# Designing a minibinder against a bacterial GntR family regulator

Target, a bacterial GntR family transcriptional regulator: MAIIDYQDGRPIYEQIVDYYKHLILIGALEEDAQMPSVRNLAMELSTNPNTVQKAFMELERQGFIYTVKGRGNFVKNNQSLKQERQEELTDQLVELLQEAKRLDMNLDALVTRALERTGK

Starting binder, 71 residues: SMLERVAKRLNELLPGVNVTVESYSDERYLAEFSDGGPTYYSLLKKEKAKTPEGIAKELKNAFLAAKERNQ

Computed backbone of the complex, before any changes:
Amino acid sequence: MAIIDYQDGRPIYEQIVDYYKHLILIGALEEDAQMPSVRNLAMELSTNPNTVQKAFMELERQGFIYTVKGRGNFVKNNQSLKQERQEELTDQLVELLQEAKRLDMNLDALVTRALERTGK
Amino acid sequence: SMLERVAKRLNELLPGVNVTVESYSDERYLAEFSDGGPTYYSLLKKEKAKTPEGIAKELKNAFLAAKERNQ
Repeated sequence: MAIIDYQDGRPIYEQIVDYYKHLILIGALEEDAQMPSVRNLAMELSTNPNTVQKAFMELERQGFIYTVKGRGNFVKNNQSLKQERQEELTDQLVELLQEAKRLDMNLDALVTRALERTGK
Repeated sequence: SMLERVAKRLNELLPGVNVTVESYSDERYLAEFSDGGPTYYSLLKKEKAKTPEGIAKELKNAFLAAKERNQ
């Protein structure tokens, strides 16, 4: 499991945030699933527990997890954030299609090729 | 009581695991699982299961998934 890429220029805590954010948004971690403990994850990643704690605090601030005092961190079902990410992806796709249109590309052919490459 | 029946069922489903169950909030049950290693917790929305059997199975599945992820 490659949660951290040391060749990535981003802070390690930000990479941890992005990894778990992705898992939560795609449903790989379901609502109310228990996150690994800060200590166990820090040991697994060979990083400072304070770095993992900072990542979990940021995930909680963004609404992806919640804390049960003395018990740990748990996944939060945040449909508004999932919907917001879906809208962001739509906007990004529109930007790409507008560029393709300026290049006089066949947009239907472009989208068909992209869908084939994503599979199902 | 509901909670006693859930805990009894969990003890049957998970021999050797100490289980306690509580009403954590108006919306969720909380179960604690201890088997000599790390302590695990499972949360379950009360709306997802209404019978002791259903509640126990959901809490058990959440516990096993959490244990697998931490190993």

The site combines the target's strand residues Tyr66, Val68, Arg71 and Phe74 with neighboring loops, notably the stretch from Leu29 to Pro36. The binder meets it with three strands and its second helix.

All structures and binding outcomes here come from computation, and none has been measured. Each variant is compared with the template, the best design so far. Swaps always refer to the binder.

## Variant 1

Q: Tyrosine 41 to glutamine, leucine 43 to alanine and asparagine 70 to aspartate: keep or toss, going by predicted binding?

A: Toss; predicted binding worsens. In the template, strand residue Tyr41 makes a backbone hydrogen bond with the target's Gln34 and lies against its Arg71 and Phe74. Leu43 touches the target's Asp32, Tyr66 and Phe74, and helix residue Asn70 meets its Pro36. The variant has no reliable pose. Lost packing is a plausible cause, but no swap can be singled out.

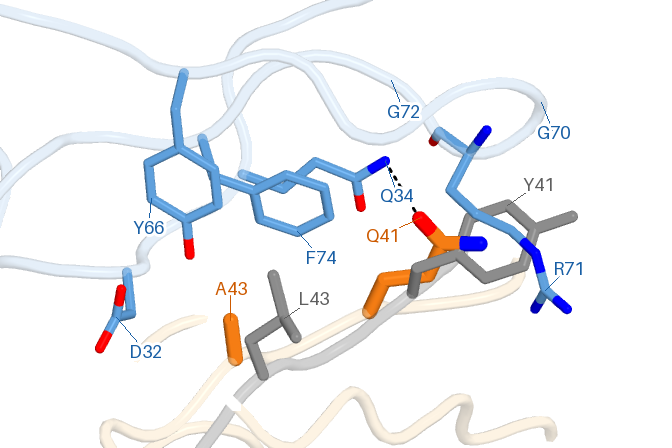
Tyrosine 41 to glutamine and leucine 43 to alanine near the target's Gln34, Tyr66, Arg71 and Phe74, with old side chains gray, new ones orange and target residues blue. In every panel, a dashed line is a polar contact in that particular model; the text follows the consensus of the predictions, so the two can differ.

## Variant 2

Q: Claim: the asparagine 70 to leucine variant and the template are predicted to bind about equally. True or false?

A: False; the variant is predicted to bind far better. Asn70 reaches only the target's Pro36, whereas Leu70 also rests against Gln34 and Met35. A nonpolar side chain probably covers this loop better, with no amide to strip of water. This becomes the template.

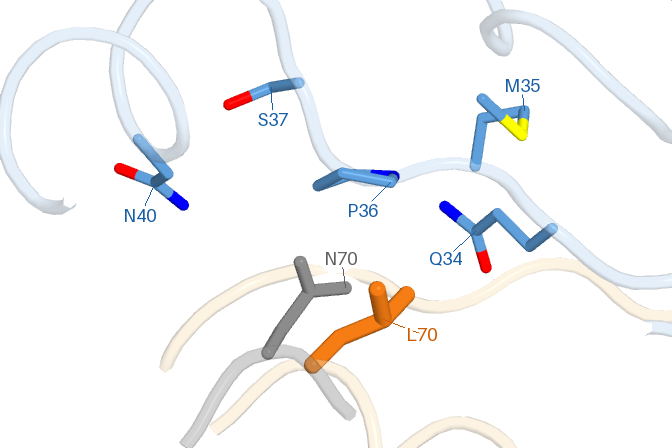
Asparagine 70 to leucine beside the target's Gln34, Met35 and Pro36.

## Variant 3

Q: Is a colleague right to expect poorer binding from glutamate 22 to arginine?

A: Yes, predicted binding is much poorer. Glu22, on the first strand, forms a salt bridge with the target's Arg71. The swap brings like charges together, which may explain why the variant finds no dependable placement.

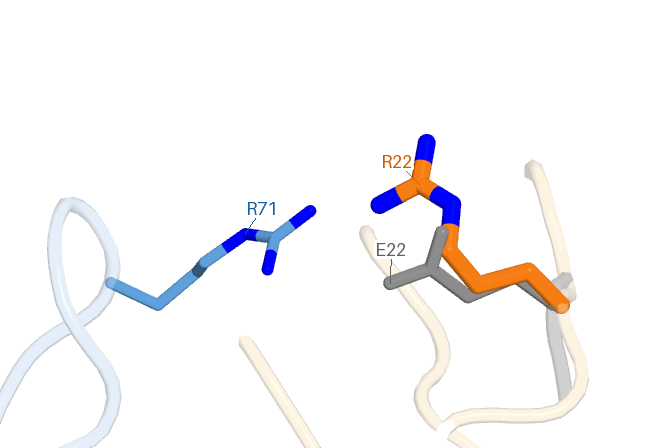
Glutamate 22 to arginine, overlaid on the earlier pose, with the target's Arg71.

## Variant 4

Q: What do arginine 28 to histidine, tyrosine 40 to phenylalanine and tyrosine 41 to glutamate do to predicted affinity?

A: They lower it sharply. Arg28, on the second strand, forms salt bridges with the target's Glu31 and Asp32, which a shorter, mostly neutral histidine is unlikely to preserve. Glutamate lacks Tyr41's ring, while Tyr40 only grazes the target's Gln34. The pose becomes uncertain, and the effects cannot be separated.

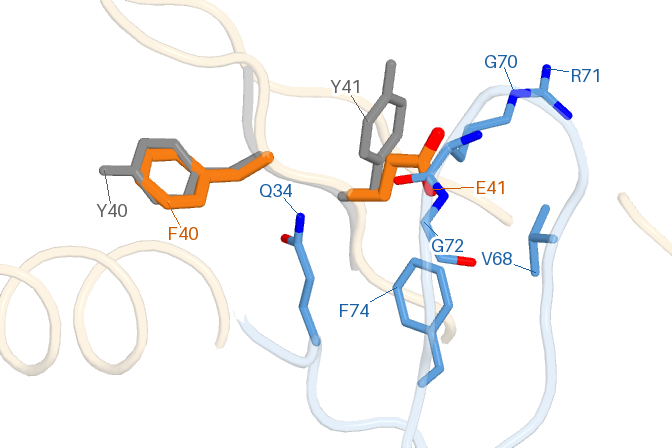
Tyrosine 41 to glutamate and tyrosine 40 to phenylalanine, overlaid on the earlier pose, near the target's Gln34, Arg71 and Phe74.

## Variant 5

Q: If the binder carried leucine 30 to arginine, would its predicted binding get stronger?

A: No, it is predicted to weaken greatly. Leu30, on the second strand, leans on the target's Arg71, whose hydrocarbon stem can suit a nonpolar neighbor. Arginine probably trades that packing for repulsion, and no trustworthy pose emerges.

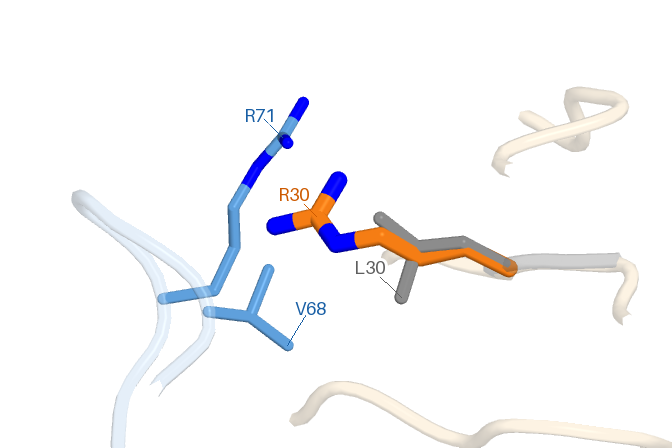
Leucine 30 to arginine, overlaid on the earlier pose, with the target's Val68 and Arg71.

## Variant 6

Q: Glutamate 22 to tyrosine, arginine 28 to tyrosine and leucine 30 to glutamate: keep or toss?

A: Toss; modelled binding worsens greatly, with no settled pose. The tyrosines remove the binder's charged partners for the target's Arg71 and Asp32. Glu30 could in principle pair with Arg71 where Leu30 packed, but any such benefit fails to rescue the combination.

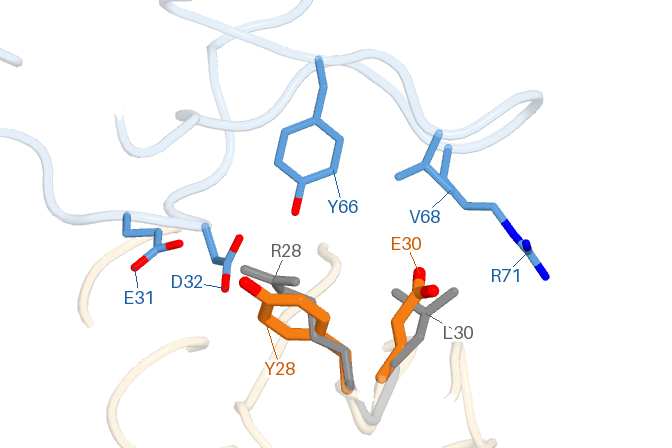
Arginine 28 to tyrosine and leucine 30 to glutamate, overlaid on the earlier pose, near the target's Glu31, Asp32 and Arg71.

## Variant 7

Q: Claim: leucine 43 to phenylalanine, alanine 65 to valine and alanine 66 to lysine leave predicted binding about unchanged. True or false?

A: False; predicted binding is far worse. In the binder's helix, Ala65 has no lasting target contact and Ala66 just brushes the target's Gln34. All the swaps add bulk, including where Leu43 meets the target's Tyr66 and Phe74. Crowding is possible, but the pose is too uncertain to locate it.

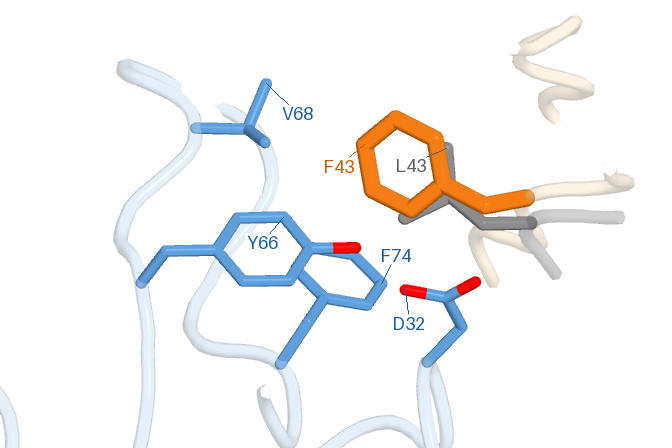
Leucine 43 to phenylalanine among the target's Asp32, Tyr66, Val68 and Phe74.

## Variant 8

Q: A colleague expects weaker binding from alanine 66 to leucine, arginine 69 to glutamate and leucine 70 to alanine. Do you agree?

A: Yes, predicted binding is much weaker, and the binder has no clear placement. Arg69 lies against the target's Leu29 and hydrogen-bonds to the backbone of its Gln34; glutamate cannot donate that bond. Ala70 gives up leucine's reach over the target loop, while Leu66 adds bulk beside it. Any of these could contribute.

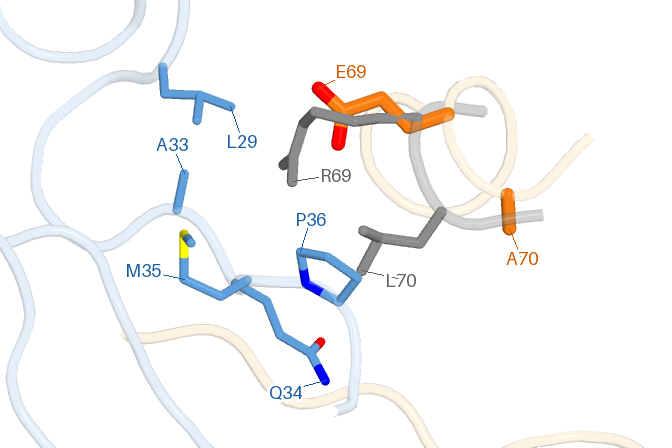
Leucine 70 to alanine and arginine 69 to glutamate, overlaid on the earlier pose, near the target's Leu29, Gln34, Met35 and Pro36.

## Variant 9

Q: What does alanine 66 to histidine do to predicted affinity?

A: It lowers it steeply. Ala66 makes only glancing contact with the target's Gln34, yet this swap alone leaves no credible pose. Perhaps the rigid ring fits poorly against the loop. Even a lightly engaged position can be selective.

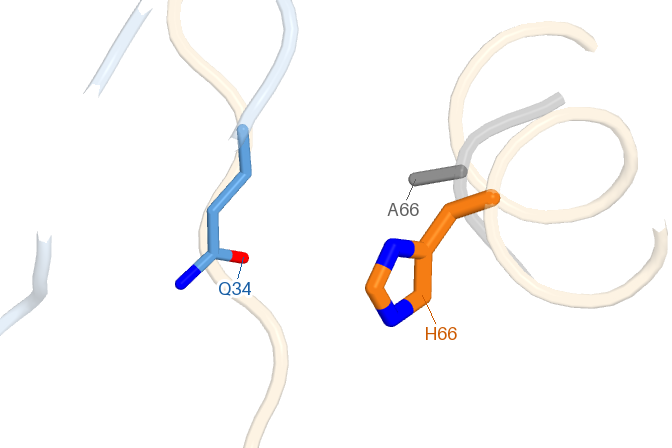
Alanine 66 to histidine beside the target's Gln34.

## Variant 10

Q: Would arginine 28 to alanine, tyrosine 41 to serine and arginine 69 to asparagine strengthen predicted binding?

A: No, predicted binding weakens greatly. Each swap shortens an interface side chain, removing the charge facing the target's Glu31 and Asp32, the ring against its Phe74, and the long reach to its Leu29 and Gln34. These losses together may account for the unresolved pose.

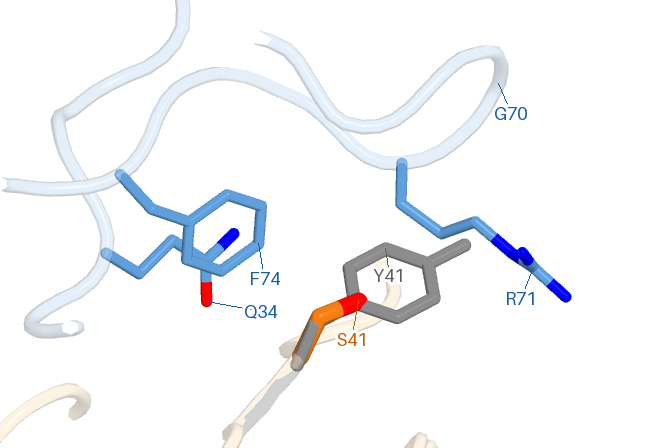
Tyrosine 41 to serine, overlaid on the earlier pose, with the target's Gln34, Arg71 and Phe74.

## Variant 11

Q: Arginine 28 to phenylalanine, leucine 43 to proline and asparagine 61 to tyrosine: keep or toss?

A: Toss; computed binding is far worse, without a reliable pose. Phenylalanine cannot form Arg28's salt bridges, and proline reshapes the strand where Leu43 meets the target's Asp32, Tyr66 and Phe74. Helix residue Asn61 has no regular target contact. This variant alone cannot tell us which swap matters.

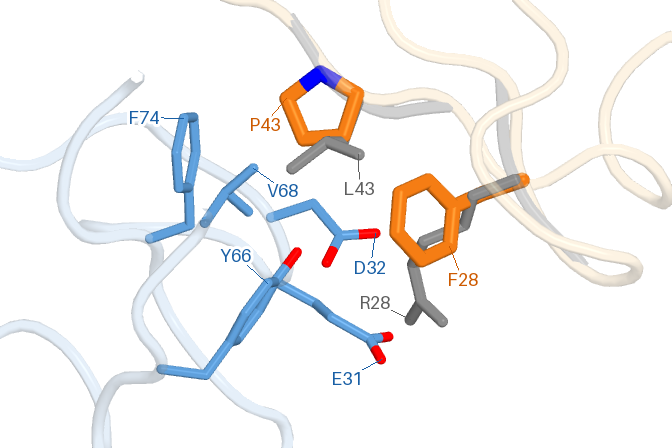
Leucine 43 to proline and arginine 28 to phenylalanine, overlaid on the earlier pose, near the target's Glu31, Asp32, Tyr66 and Phe74.

## Variant 12

Q: Claim: a variant with tyrosine 24 to lysine, tyrosine 40 to isoleucine and tyrosine 41 to glycine matches the template's predicted binding. True or false?

A: False; it is predicted to bind far worse, and its placement is doubtful. Tyr24, on the first strand, covers the target's Val68, an unpromising partner for charged lysine. Gly41 removes a well-engaged side chain and may loosen the strand it shares with Ile40. The individual costs are unknown.

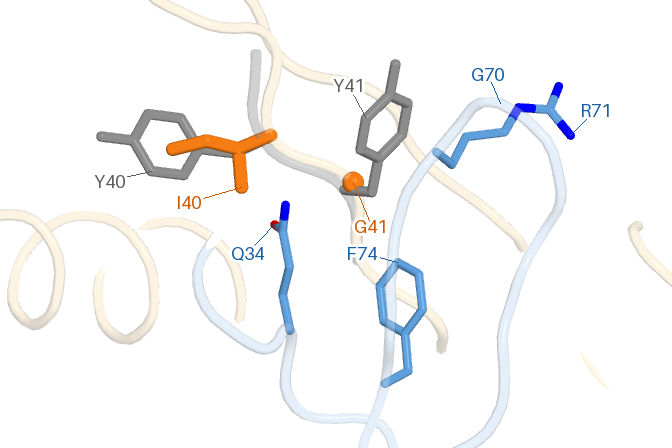
Tyrosine 41 to glycine and tyrosine 40 to isoleucine, overlaid on the earlier pose, near the target's Gln34, Arg71 and Phe74.

## Variant 13

Q: Is it true, as a colleague predicts, that tyrosine 40 to valine binds more poorly than the template?

A: Yes, modelled binding is poorer. Both residues only skim the target's Gln34, so the local contact explains little. Elsewhere, the binder's Leu70 loses touch with the target's Met35. That suggests a shift in the interface, though not necessarily the cause.

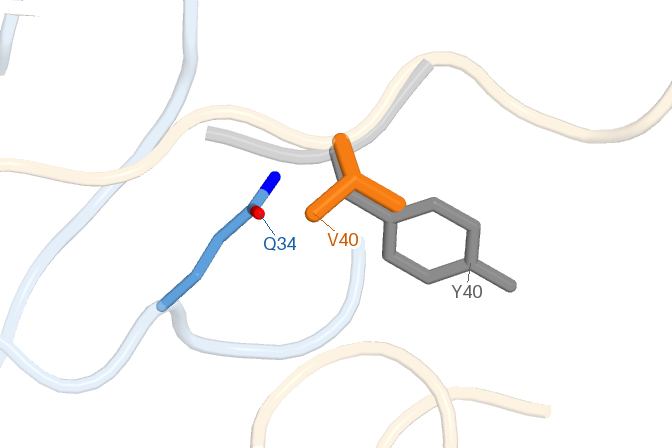
Tyrosine 40 to valine beside the target's Gln34.

## Variant 14

Q: What does arginine 28 to phenylalanine, by itself, do to predicted affinity?

A: It lowers it drastically, leaving no convincing pose. An uncharged ring replaces the binder's salt-bridge partner for the target's Glu31 and Asp32. This acidic pair appears to need a positive charge, and the swap could account for variant 11 on its own.

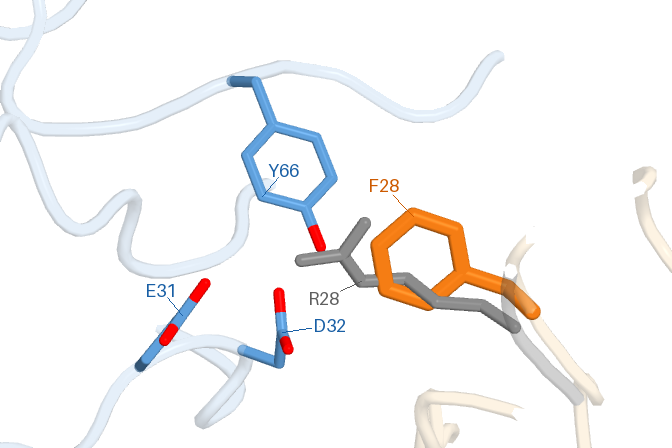
Arginine 28 to phenylalanine near the target's Glu31, Asp32 and Tyr66.

## Variant 15

Q: If the binder carried only leucine 43 to proline, would predicted binding get stronger?

A: Yes, it is predicted to strengthen. Pro43 keeps leucine's contacts with the target's Asp32 and Phe74 but loses Tyr66, so the contacts do not explain the gain. Proline often disrupts strands, but here it may hold the backbone in a useful shape. Its benefit is hidden in variant 11 by the accompanying swaps. This becomes the template.

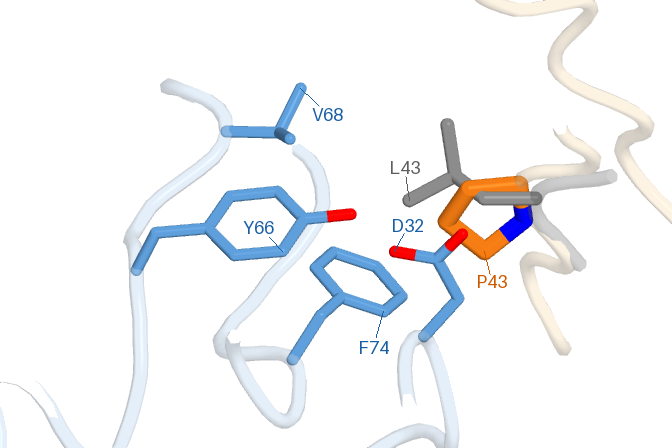
Leucine 43 to proline among the target's Asp32, Tyr66, Val68 and Phe74.

## Variant 16

Q: Tyrosine 24 to leucine, leucine 30 to isoleucine and proline 52 to valine: keep or toss?

A: Keep; predicted binding improves. Leu24 still meets the target's Val68, and Ile30 its Arg71. Position 52, in the second helix, has no persistent target contact before or after. With the partners unchanged, a closer nonpolar fit or a steadier fold is only a guess. All three swaps enter the template.

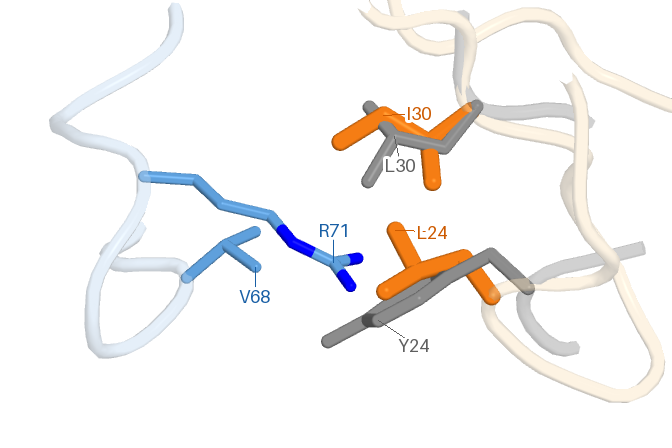
Leucine 30 to isoleucine and tyrosine 24 to leucine with the target's Val68 and Arg71.

## Variant 17

Q: Claim: the proline 43 to asparagine variant and the template are predicted to bind about equally. True or false?

A: False; predicted binding is far worse. Asn43 still touches the target's Asp32 and Phe74 and even adds a hydrogen bond to its Tyr66. However, the binder's Arg28 no longer packs against Asp32. The new bond may not repay burying a polar group and losing proline's rigidity.

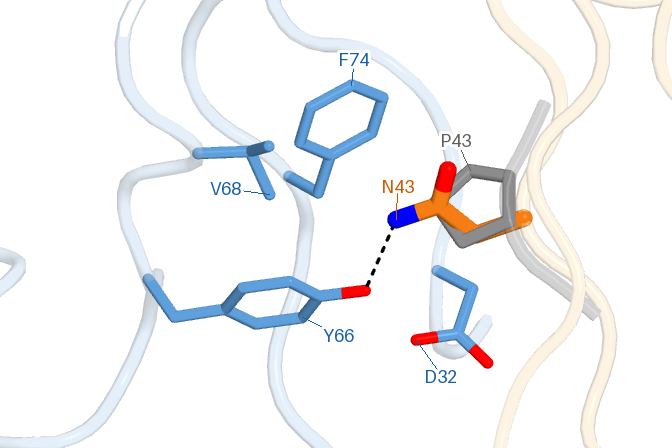
Proline 43 to asparagine among the target's Asp32, Tyr66, Val68 and Phe74.

## Variant 18

Q: A colleague expects poorer binding from proline 38 to glutamate, glutamate 58 to alanine and alanine 66 to asparagine. What is your opinion?

A: The variant is predicted to bind more strongly. Where Ala66 only brushed the target's Gln34, Asn66 nestles against it and hydrogen-bonds to its backbone. Strand position 38 and helix position 58 make no sustained target contact either way. Asn66 is thus the likeliest contributor, though it is not tested alone. The gain comes despite the binder's Leu70 losing contact with the target's Met35. All three swaps are kept.

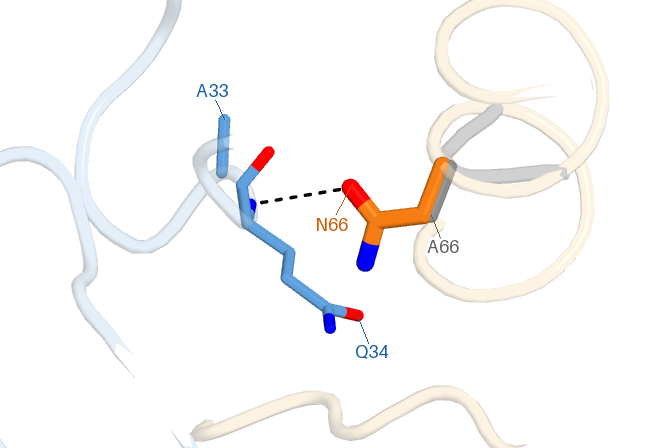
Alanine 66 to asparagine beside the target's Ala33 and Gln34.

## The final design

The best design is variant 18: SMLERVAKRLNELLPGVNVTVESLSDERYIAEFSDGGETYYSPLKKEKAKTVEGIAKALKNAFLANKERLQ

It carries the swaps from variants 2, 15, 16 and 18. Its modelled interface is confident, and it is predicted to bind far better than the starting binder.

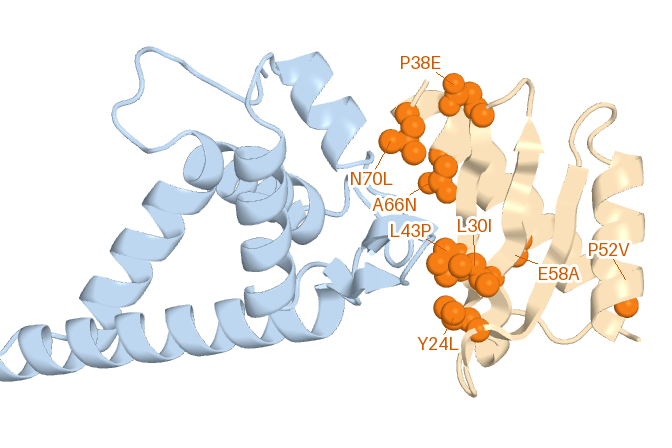
The final complex, with the target pale blue, the binder pale orange and side chains that differ from the start as orange spheres.

## What this target wants

The predictions favor complementary charges: the binder's Glu22 opposite the target's Arg71, and Arg28 opposite its Glu31 and Asp32. The binder's Lys45 also pairs with Glu31, but is never varied.

They also favor nonpolar packing, with leucine at binder position 70 against the target's Gln34 and Pro36, and proline at 43 against its Phe74. Leu24 on the target's Val68 and Ile30 on its Arg71 are supported as part of a group.

The target's Gln34 anchors hydrogen bonds from the binder's Tyr41, Asn66 and Arg69. Retaining this arrangement looks sensible, although none of these residues is evaluated in isolation.

The predictions disfavor arginine at binder positions 22 and 30, phenylalanine at 28, valine at 40, asparagine at 43 and histidine at 66. As Asn43 shows, an extra hydrogen bond need not mean better predicted binding.